# Design review: a nanobody against a bacterial YlbF family regulator

Target, the YlbF family regulator: MDVIELTRELGKAIQQDDRYIAYNLAKQVNDNDEELQKQIDRFSQLRGELGSAMSAEEPDKDKIGELDKEIKDLYQKIMKNQNMVVFQGAQQALESLISNVQQIISLCANGEDPDTCQPSTGGCSGSCSTCGGCS

Starting nanobody (VHH): EVQLVESGGGVVQPGGSLRLSCAASGFLVSMRFMYWYRQAAGIERELIASIDFNDRTDYVDSVKGRFTISRDNSENTMYLQMNSLRAEDTGLYYCAAARFPTVSDDDLYWGQGTLVTVSS

The two are predicted to dock like this:
């Protein structure tokens, strides 16, 4: 089978993987949580307002303090939201899958043995013969 | 490995336009909050624009209406379209990524920066 055809089959396998499915379901639930989405939007607005206030010629320390407090309060609400917690877990799982796929492709393209090369799990194993792409 | 590589910086006259690119590897831009920061000489990096994973954008006042953040998920790349450039826009422009909205630089991955110079 041609290399590009195999790559298209890999794409199909990714979309059938439980991690892909779980991510898209979790994102849909997250997106439909109206209160959460309003909080995220407000958080981003306040980050912009804080940036503007800190860049002013004469920064207003009281305004900066008030914005910082509101941003931190919103952050806590967002991060405690169960839909956000589930979404983050699903996101990390799918990212890990994609990272592993990309690392194996890269290792093979650099001459590593396809049958034995191993992606890093966030750290180097410490052996040059079995570790590539450590960061 | 996570990498962000900025490009598209250069020298431009006031009123001109530039488009910056931030190519990502090791993660999907669609799954992250993405940011542009800039650093003028002698000043700390400042946030100028953000885009969430639903393409909602926010900007600081100094760039609002002139700069547009966007991304192309098929190329795994974020962009900053800069119009009506001014001398005060001169600086080093960095892209950054986070898994979620964050108050801490600890969760940010940074690019190397690309230089924009606005001078007549």
């Amino acid at each position: 089978m041609d290399v590009i055809e195999l790559t298209r089959e890999l794409g199909k396998a990714i979309q059938q993987d439980d991690r892909y499915i779980a991510y898209n379901l979790a994102k849909q639930v997250n997106d439909n949580d109206e209160e959460l989405q309003k909080q995220i939007d407000r958080f981003s607005q306040l980050r912009g307002e804080l940036g503007s206030a800190m860049s002013a010629e004469e920064p207003d320390k009281d305004k900066i303090g008030e914005l910082d407090k509101e941003i931190k309060d919103l952050y806590q609400k967002i991060m405690k939201n169960q839909n956000m917690v589930v979404f983050q877990g699903a996101q990390q799982a799918l990212e890990s899958l994609i990272s592993n796929v990309q690392q194996i492709i890269s290792l093979c393209a650099n001459g590593e043995d396809p049958d034995t090369c191993q992606p890093s799990t966030g750290g180097c194993s410490g052996s040059c013969s079995t570790c590539g792409g450590c960061s | 490995e996570v990498q962000l590589v900025e490009s598209g910086g250069g020298v431009v006259q006031p009123g001109g336009s530039l488009r910056l690119s931030c190519a990502a590897s090791g993660f999907l831009v669609s799954m992250r909050f993405m940011y542009w920061y800039r650093q003028a000489a002698g000043i700390e990096r400042e946030l100028i624009a953000s885009i969430d994973f639903n393409d909602r954008t926010d900007y600081v006042d100094s760039v609002k209406g002139r700069f547009t953040i966007s991304r192309d998920n098929s190329e795994n790349t974020m962009y900053l379209q800069m119009n009506s450039l001014r001398a005060e826009d001169t600086g080093l422009y960095y892209c950054a990524a986070a898994r979620f909205p964050t108050v801490s630089d600890d969760d940010l991955y940074w690019g190397q920066g690309t230089l924009v110079t606005v001078s007549s």

The site was a helical surface. CDR1 lay by target Tyr23, Gln91, Leu94 and Glu95, while CDR2 faced a mostly polar stretch from target Lys27 to Gln45. CDR3 covered a hydrophobic patch around target Phe43, Tyr75 and Met79, and the framework met target Arg47. Residues are numbered sequentially along each chain, not by an antibody scheme.

All structures and binding changes were computed, and none was measured.

## 1. Swaps at 52, 53 and 101

Predicted affinity increased over the starting design with p.Asp52Arg + p.Phe53Tyr + p.Pro101Ile, which became the reference. Binder Asp52 had only grazed target Ile40, whereas arginine packed against it, hydrogen-bonded to Gln37 and formed a salt bridge with Asp41. Binder Tyr53 kept the contact with target Phe87 and added hydrogen bonds to Asn30 and Gln37. Binder Ile101 reached beyond target Phe43 to Tyr75 and Ile78. Each swap plausibly suited its surroundings, but their contributions could not be separated.

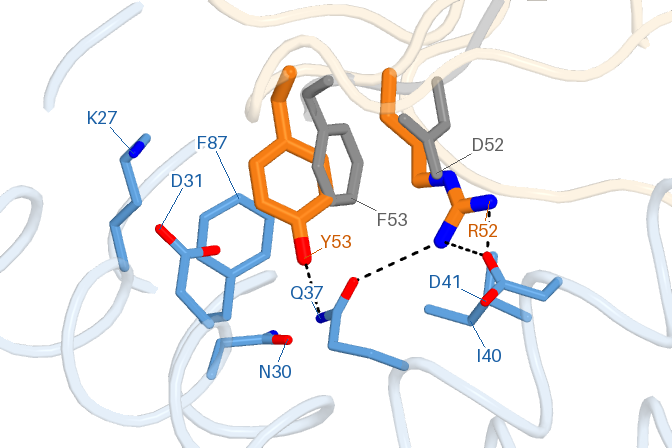
The swaps p.Phe53Tyr + p.Asp52Arg, with old side chains gray, new ones orange and target residues, including Asn30, Gln37 and Asp41, blue. These views use one predicted model apiece and draw its polar contacts as dashes; the text follows the consensus of the predictions, so the two can differ.

## 2. Swaps at 32, 52 and 101

The variant p.Arg32His + p.Arg52Trp + p.Ile101Met gave a large predicted loss. Binder His32 replaced the salt bridge to target Glu95 with a hydrogen bond and packing. Binder Trp52 lay against target Ile40 and Ser44 without arginine's polar bonds, and binder Tyr53 lost its bond to target Gln37. Binder Met101 extended to target Ile40 and Met79, but this wider reach did not rescue the combination.

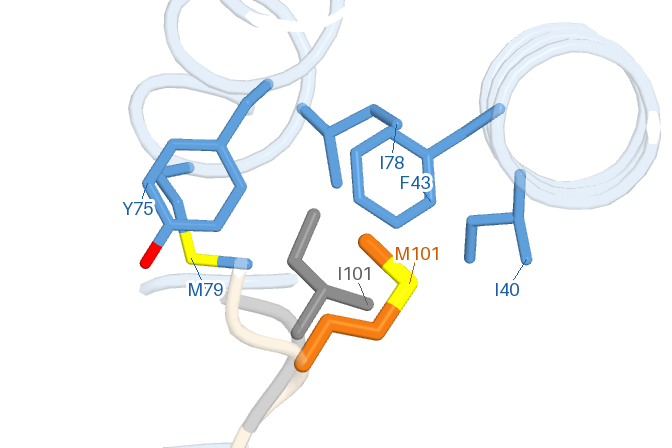
The swap p.Ile101Met among target Ile40, Phe43, Tyr75, Ile78 and Met79.

## 3. Swaps at 31 and 54

With p.Met31Tyr + p.Asn54Leu, predicted affinity was far lower. In the reference, binder Met31 rested against target Tyr23, Gln91, Leu94 and Glu95, and binder Asn54 hydrogen-bonded to target Asp31 and Gln37. A leucine side chain cannot make those bonds, which may have mattered, but the variant could not be placed reliably on the target.

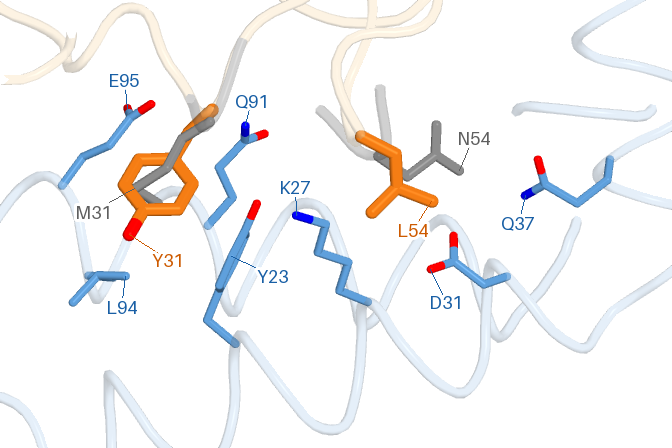
The swaps p.Met31Tyr + p.Asn54Leu with target Tyr23, Asp31, Gln37 and Gln91.

## 4. Swaps at 28 and 54

The pair p.Leu28Phe + p.Asn54Phe was predicted to weaken binding greatly, and no dependable binding geometry emerged. Binder Leu28 had made no steady target contact, so losing the hydrogen bonds of binder Asn54 seemed the likelier cause. An effect of Phe28 on the shape of CDR1 remained possible.

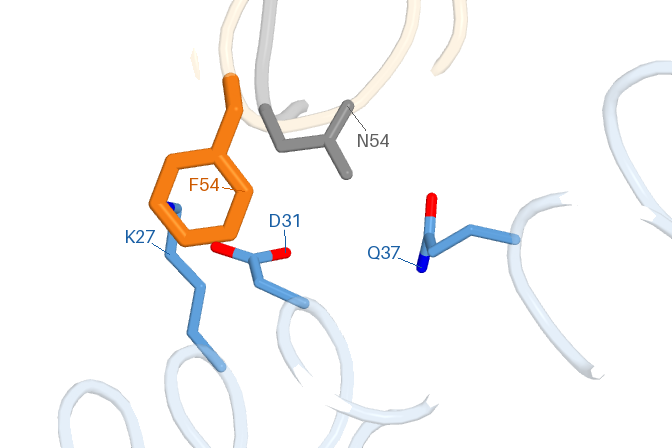
The swap p.Asn54Phe, overlaid on the reference pose, with target Lys27, Asp31 and Gln37.

## 5. Swaps at 52 and 102

Combining p.Arg52Phe + p.Thr102Val brought a predicted gain and a new reference. Binder Phe52 gave up arginine's salt bridge and hydrogen bond to pack across target Ile40, Asp41 and Ser44. Neighbours may have compensated, as binder Tyr53 gained a hydrogen bond to target Asp31 and binder Arg56 gained one to target Gln37. Binder Val102 kept the backbone bond to target Arg47, which did not require threonine's hydroxyl.

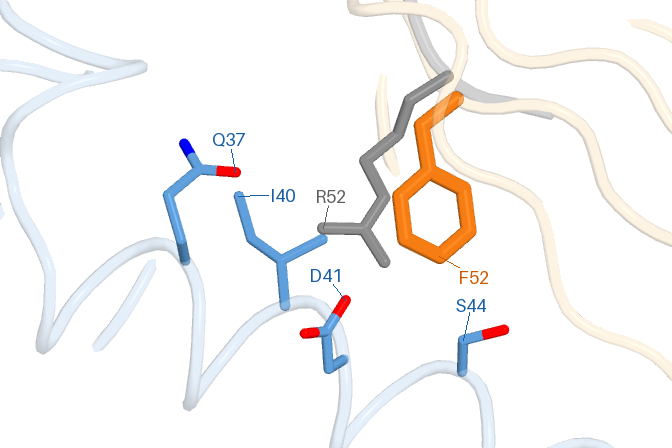
The swap p.Arg52Phe beside target Gln37, Ile40, Asp41 and Ser44.

## 6. Swaps at 53 and 109

For p.Tyr53Phe + p.Tyr109Trp, predicted affinity decreased sharply. Binder Phe53 still touched target Lys27 and Phe87 but, lacking the hydroxyl, no longer hydrogen-bonded to Asp31 and Gln37. Binder Phe52 also lost contact with target Asp41. Neither residue at binder position 109 steadily engaged the target, so the missing hydroxyl was the more plausible explanation.

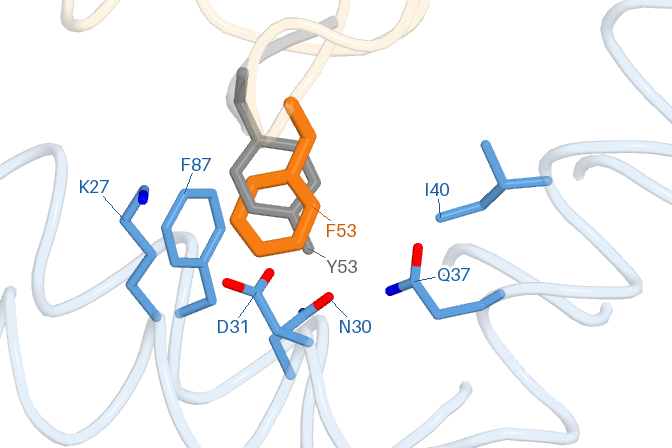
The swap p.Tyr53Phe with target Lys27, Asp31, Gln37 and Phe87.

## 7. Swaps at 56 and 102

The variant p.Arg56Gly + p.Val102Tyr was predicted to be deleterious. Glycine removed the salt bridge to target Asp41 and the hydrogen bond to Gln37. Binder Tyr102 leaned on target Arg47, whose backbone partner on the binder changed from position 102 to Val103, and framework Tyr37 lost its bond to that arginine. Either swap could have been responsible.

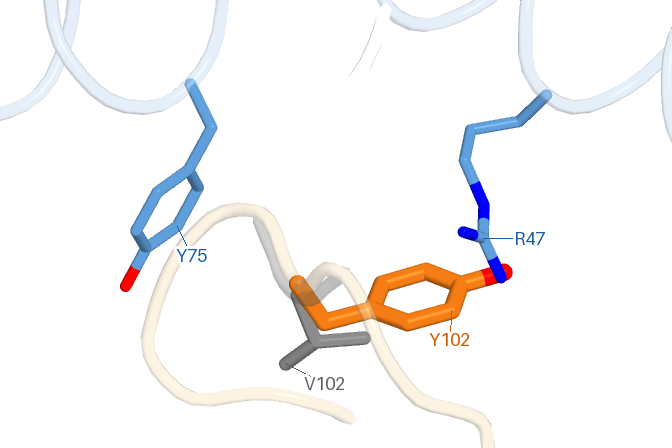
The swap p.Val102Tyr near target Arg47 and Tyr75.

## 8. Swaps at 31 and 50

With p.Met31Tyr + p.Ser50Gly came a large predicted loss. Binder Tyr31 retained methionine's target partners, and binder Ser50 had only brushed target Ser44, so little changed locally. However, the nanobody shifted, and its Tyr53 lost the bonds to target Asp31 and Gln37. The bulkier ring or the more flexible glycine may have moved CDR2 out of position.

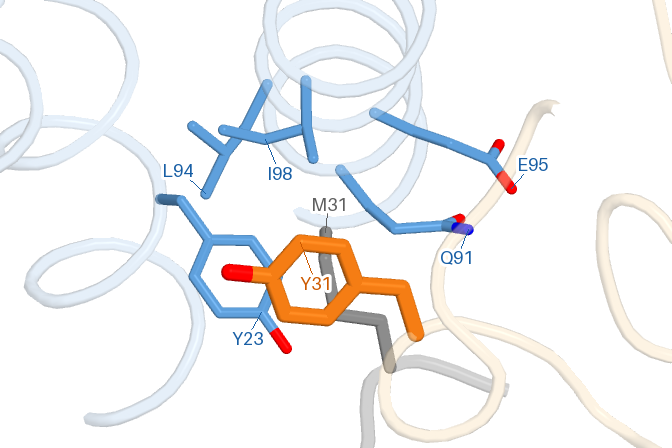
The swap p.Met31Tyr among target Tyr23, Gln91, Leu94 and Glu95.

## 9. Swaps at 31 and 53

The pair p.Met31Ile + p.Tyr53Glu had much lower predicted affinity. Without a trustworthy model of the complex, only chemistry offered clues. Glutamate removed a ring that had touched target Lys27 and Phe87 and would have brought negative charge near target Asp31. Branched isoleucine may also have fitted less well than flexible methionine.

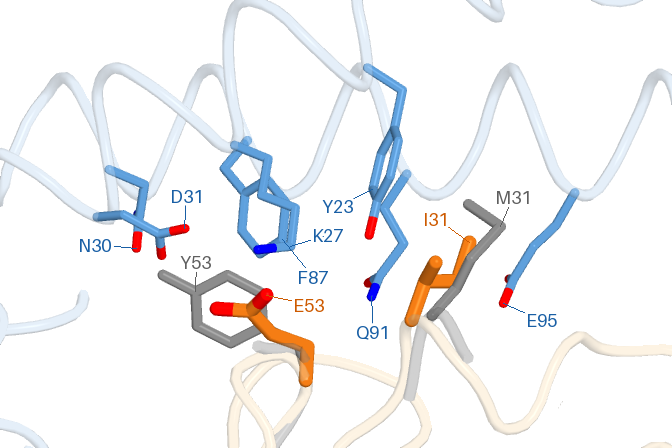
The swaps p.Met31Ile + p.Tyr53Glu with target Tyr23, Lys27, Asp31 and Phe87.

## 10. Swaps at 108 and 109

The variant p.Leu108Tyr + p.Tyr109Lys was predicted to be roughly neutral and was not carried forward. Binder Tyr108 added a hydrogen bond to target Arg47 where leucine had made no steady contact, while binder position 109 stayed unengaged. The extra bond perhaps added little because that arginine already had partners.

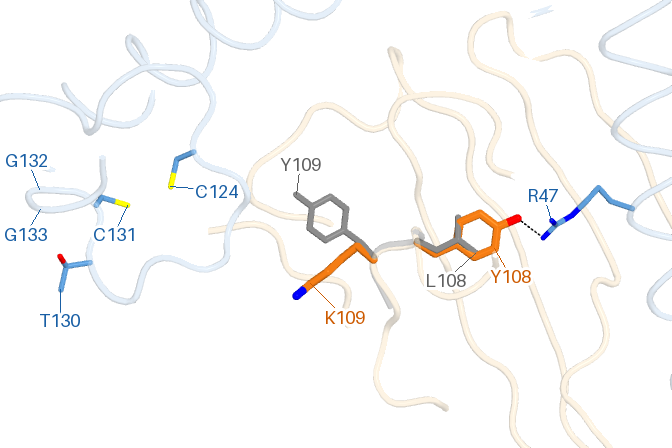
The swaps p.Leu108Tyr + p.Tyr109Lys with target Arg47, Cys124 and Thr130 to Gly133.

## 11. Swaps at 32 and 53

Together, p.Arg32Pro + p.Tyr53Ser were predicted to weaken binding severely. Binder Pro32 touched target Phe87 but forfeited the salt bridge to Glu95. Binder Ser53 hydrogen-bonded with target Lys27 and Asp31, yet no longer reached Gln37 or Phe87. The nanobody also moved, and its Met31 came away from target Tyr23 and Gln91, possibly because proline reshaped CDR1 or serine left a gap.

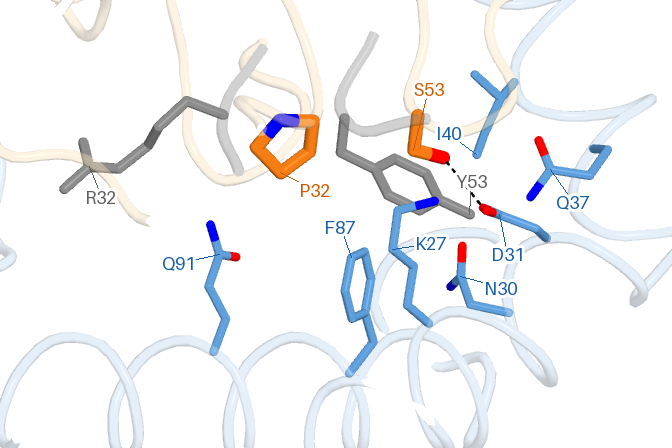
The swaps p.Arg32Pro + p.Tyr53Ser with target Lys27, Asp31, Gln37 and Phe87.

## 12. Swaps at 32 and 100

With p.Arg32Tyr + p.Phe100Leu, predicted affinity was higher, and this variant became the reference. Binder Tyr32 exchanged the salt bridge to target Glu95 for a hydrogen bond and packing, while binder Arg99 still paired with that charge. Binder Phe100 had only skimmed target Met79, Met84 and Gln88, whereas leucine settled against Met79, Phe87 and Gln88. The smaller side chain probably fitted more closely, although neither swap was tested alone.

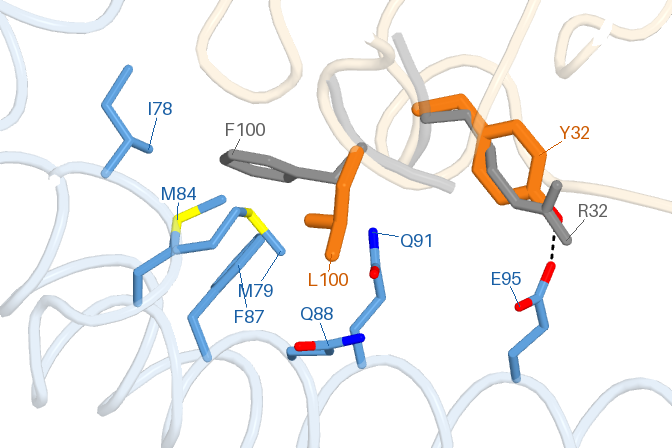
The swaps p.Arg32Tyr + p.Phe100Leu with target Met79, Phe87, Gln88 and Glu95.

## 13. Swaps at 53 and 54

The exchange p.Tyr53Asn + p.Asn54Tyr produced a steep predicted loss. Both new residues touched target Lys27, and the tyrosine also met target Asp31, but the pair's hydrogen bonds to target Asn30, Asp31 and Gln37 disappeared. Binder Phe33 and Phe52 lost packing too. The network appeared to depend on the exact placement of each polar group.

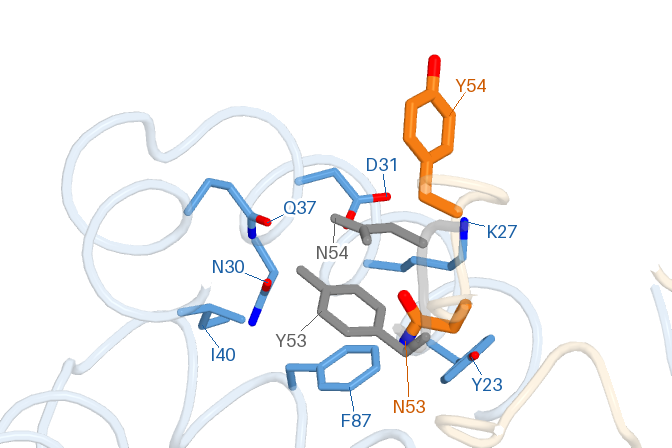
The swaps p.Tyr53Asn + p.Asn54Tyr with target Lys27, Asn30, Asp31 and Gln37.

## 14. Swaps at 27, 56 and 102

For p.Phe27Trp + p.Arg56Tyr + p.Val102Leu, predicted affinity decreased greatly, and the bound arrangement was too uncertain to interpret. Binder Phe27 and Val102 had made only glancing contacts, while binder Arg56 had formed a salt bridge with target Asp41. Losing that charge was one possible cause, and added bulk at the other positions was another.

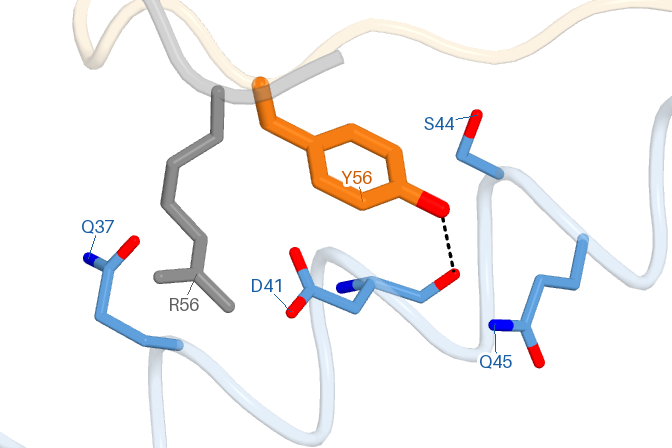
The swap p.Arg56Tyr with target Gln37, Asp41, Ser44 and Gln45.

## 15. Swaps at 52, 54 and 101

The variant p.Phe52Asn + p.Asn54Asp + p.Ile101Val was predicted to be strongly deleterious. Binder Asn52 scarcely reached target Ile40, giving up the ring's packing. Binder Asp54 replaced hydrogen bonds with a like charge next to target Asp31. The shorter binder Val101 held target Phe43 and Tyr75 but lost Ile78 and Met79. All three changes plausibly contributed.

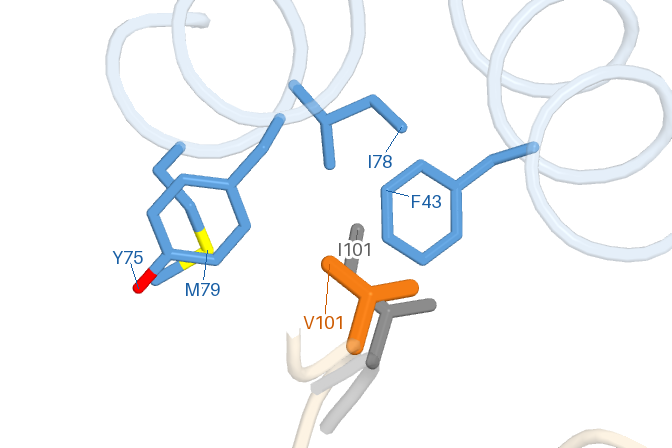
The swap p.Ile101Val among target Phe43, Tyr75, Ile78 and Met79.

## 16. Swaps at 99 and 102

With p.Arg99His + p.Val102Tyr, predicted affinity was lower. Binder His99 kept the backbone bond to target Gln91, but the salt bridge to Glu95 became a hydrogen bond. As in variant 7, binder Tyr102 lay against target Arg47 while framework Tyr37 lost its bond there, suggesting that the ring disturbed an existing interaction.

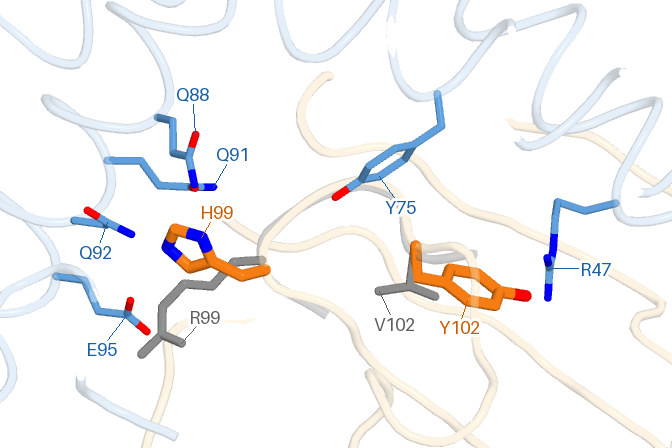
The swaps p.Arg99His + p.Val102Tyr with target Arg47, Gln91 and Glu95.

## The resulting design

Variant 12 was the best overall, with a confidently modelled interface and far higher predicted affinity than the start. It carried p.Arg32Tyr + p.Asp52Phe + p.Phe53Tyr + p.Phe100Leu + p.Pro101Ile + p.Thr102Val.

Final sequence: EVQLVESGGGVVQPGGSLRLSCAASGFLVSMYFMYWYRQAAGIERELIASIFYNDRTDYVDSVKGRFTISRDNSENTMYLQMNSLRAEDTGLYYCAAARLIVVSDDDLYWGQGTLVTVSS

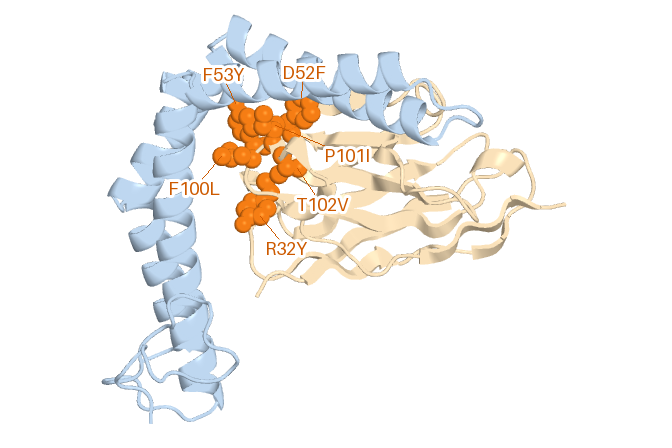
The whole final complex, with the target pale blue, the binder pale orange and side chains that differ from the start as orange spheres.

## What the predictions favored

Every variant combined swaps, so preferences at single positions were inferred.

In CDR2, the predictions favored Tyr53 and Asn54 as hydrogen-bond partners for the patch around target Asp31 and Gln37. Every variant that replaced either showed a large predicted loss. Beside them, the preferred binder had Phe52 lying across target Ile40 and a positive Arg56 opposite target Asp41.

In CDR3, they favored aliphatic Leu100 and Ile101 against target Phe43, Tyr75, Ile78, Met79 and Phe87. A compact binder Val102 seemed to leave target Arg47 available to binder Tyr37 and Asp105. Around target Gln91 and Glu95, the favored binder residues were flexible Met31, hydrogen-bonding Tyr32 and positively charged Arg99.

On the binder, the predictions argued against acidic residues at 53 or 54, hydrophobic replacements at 54, aromatic or branched residues at 31, bulk at 102 and loss of positive charge at 56 or 99.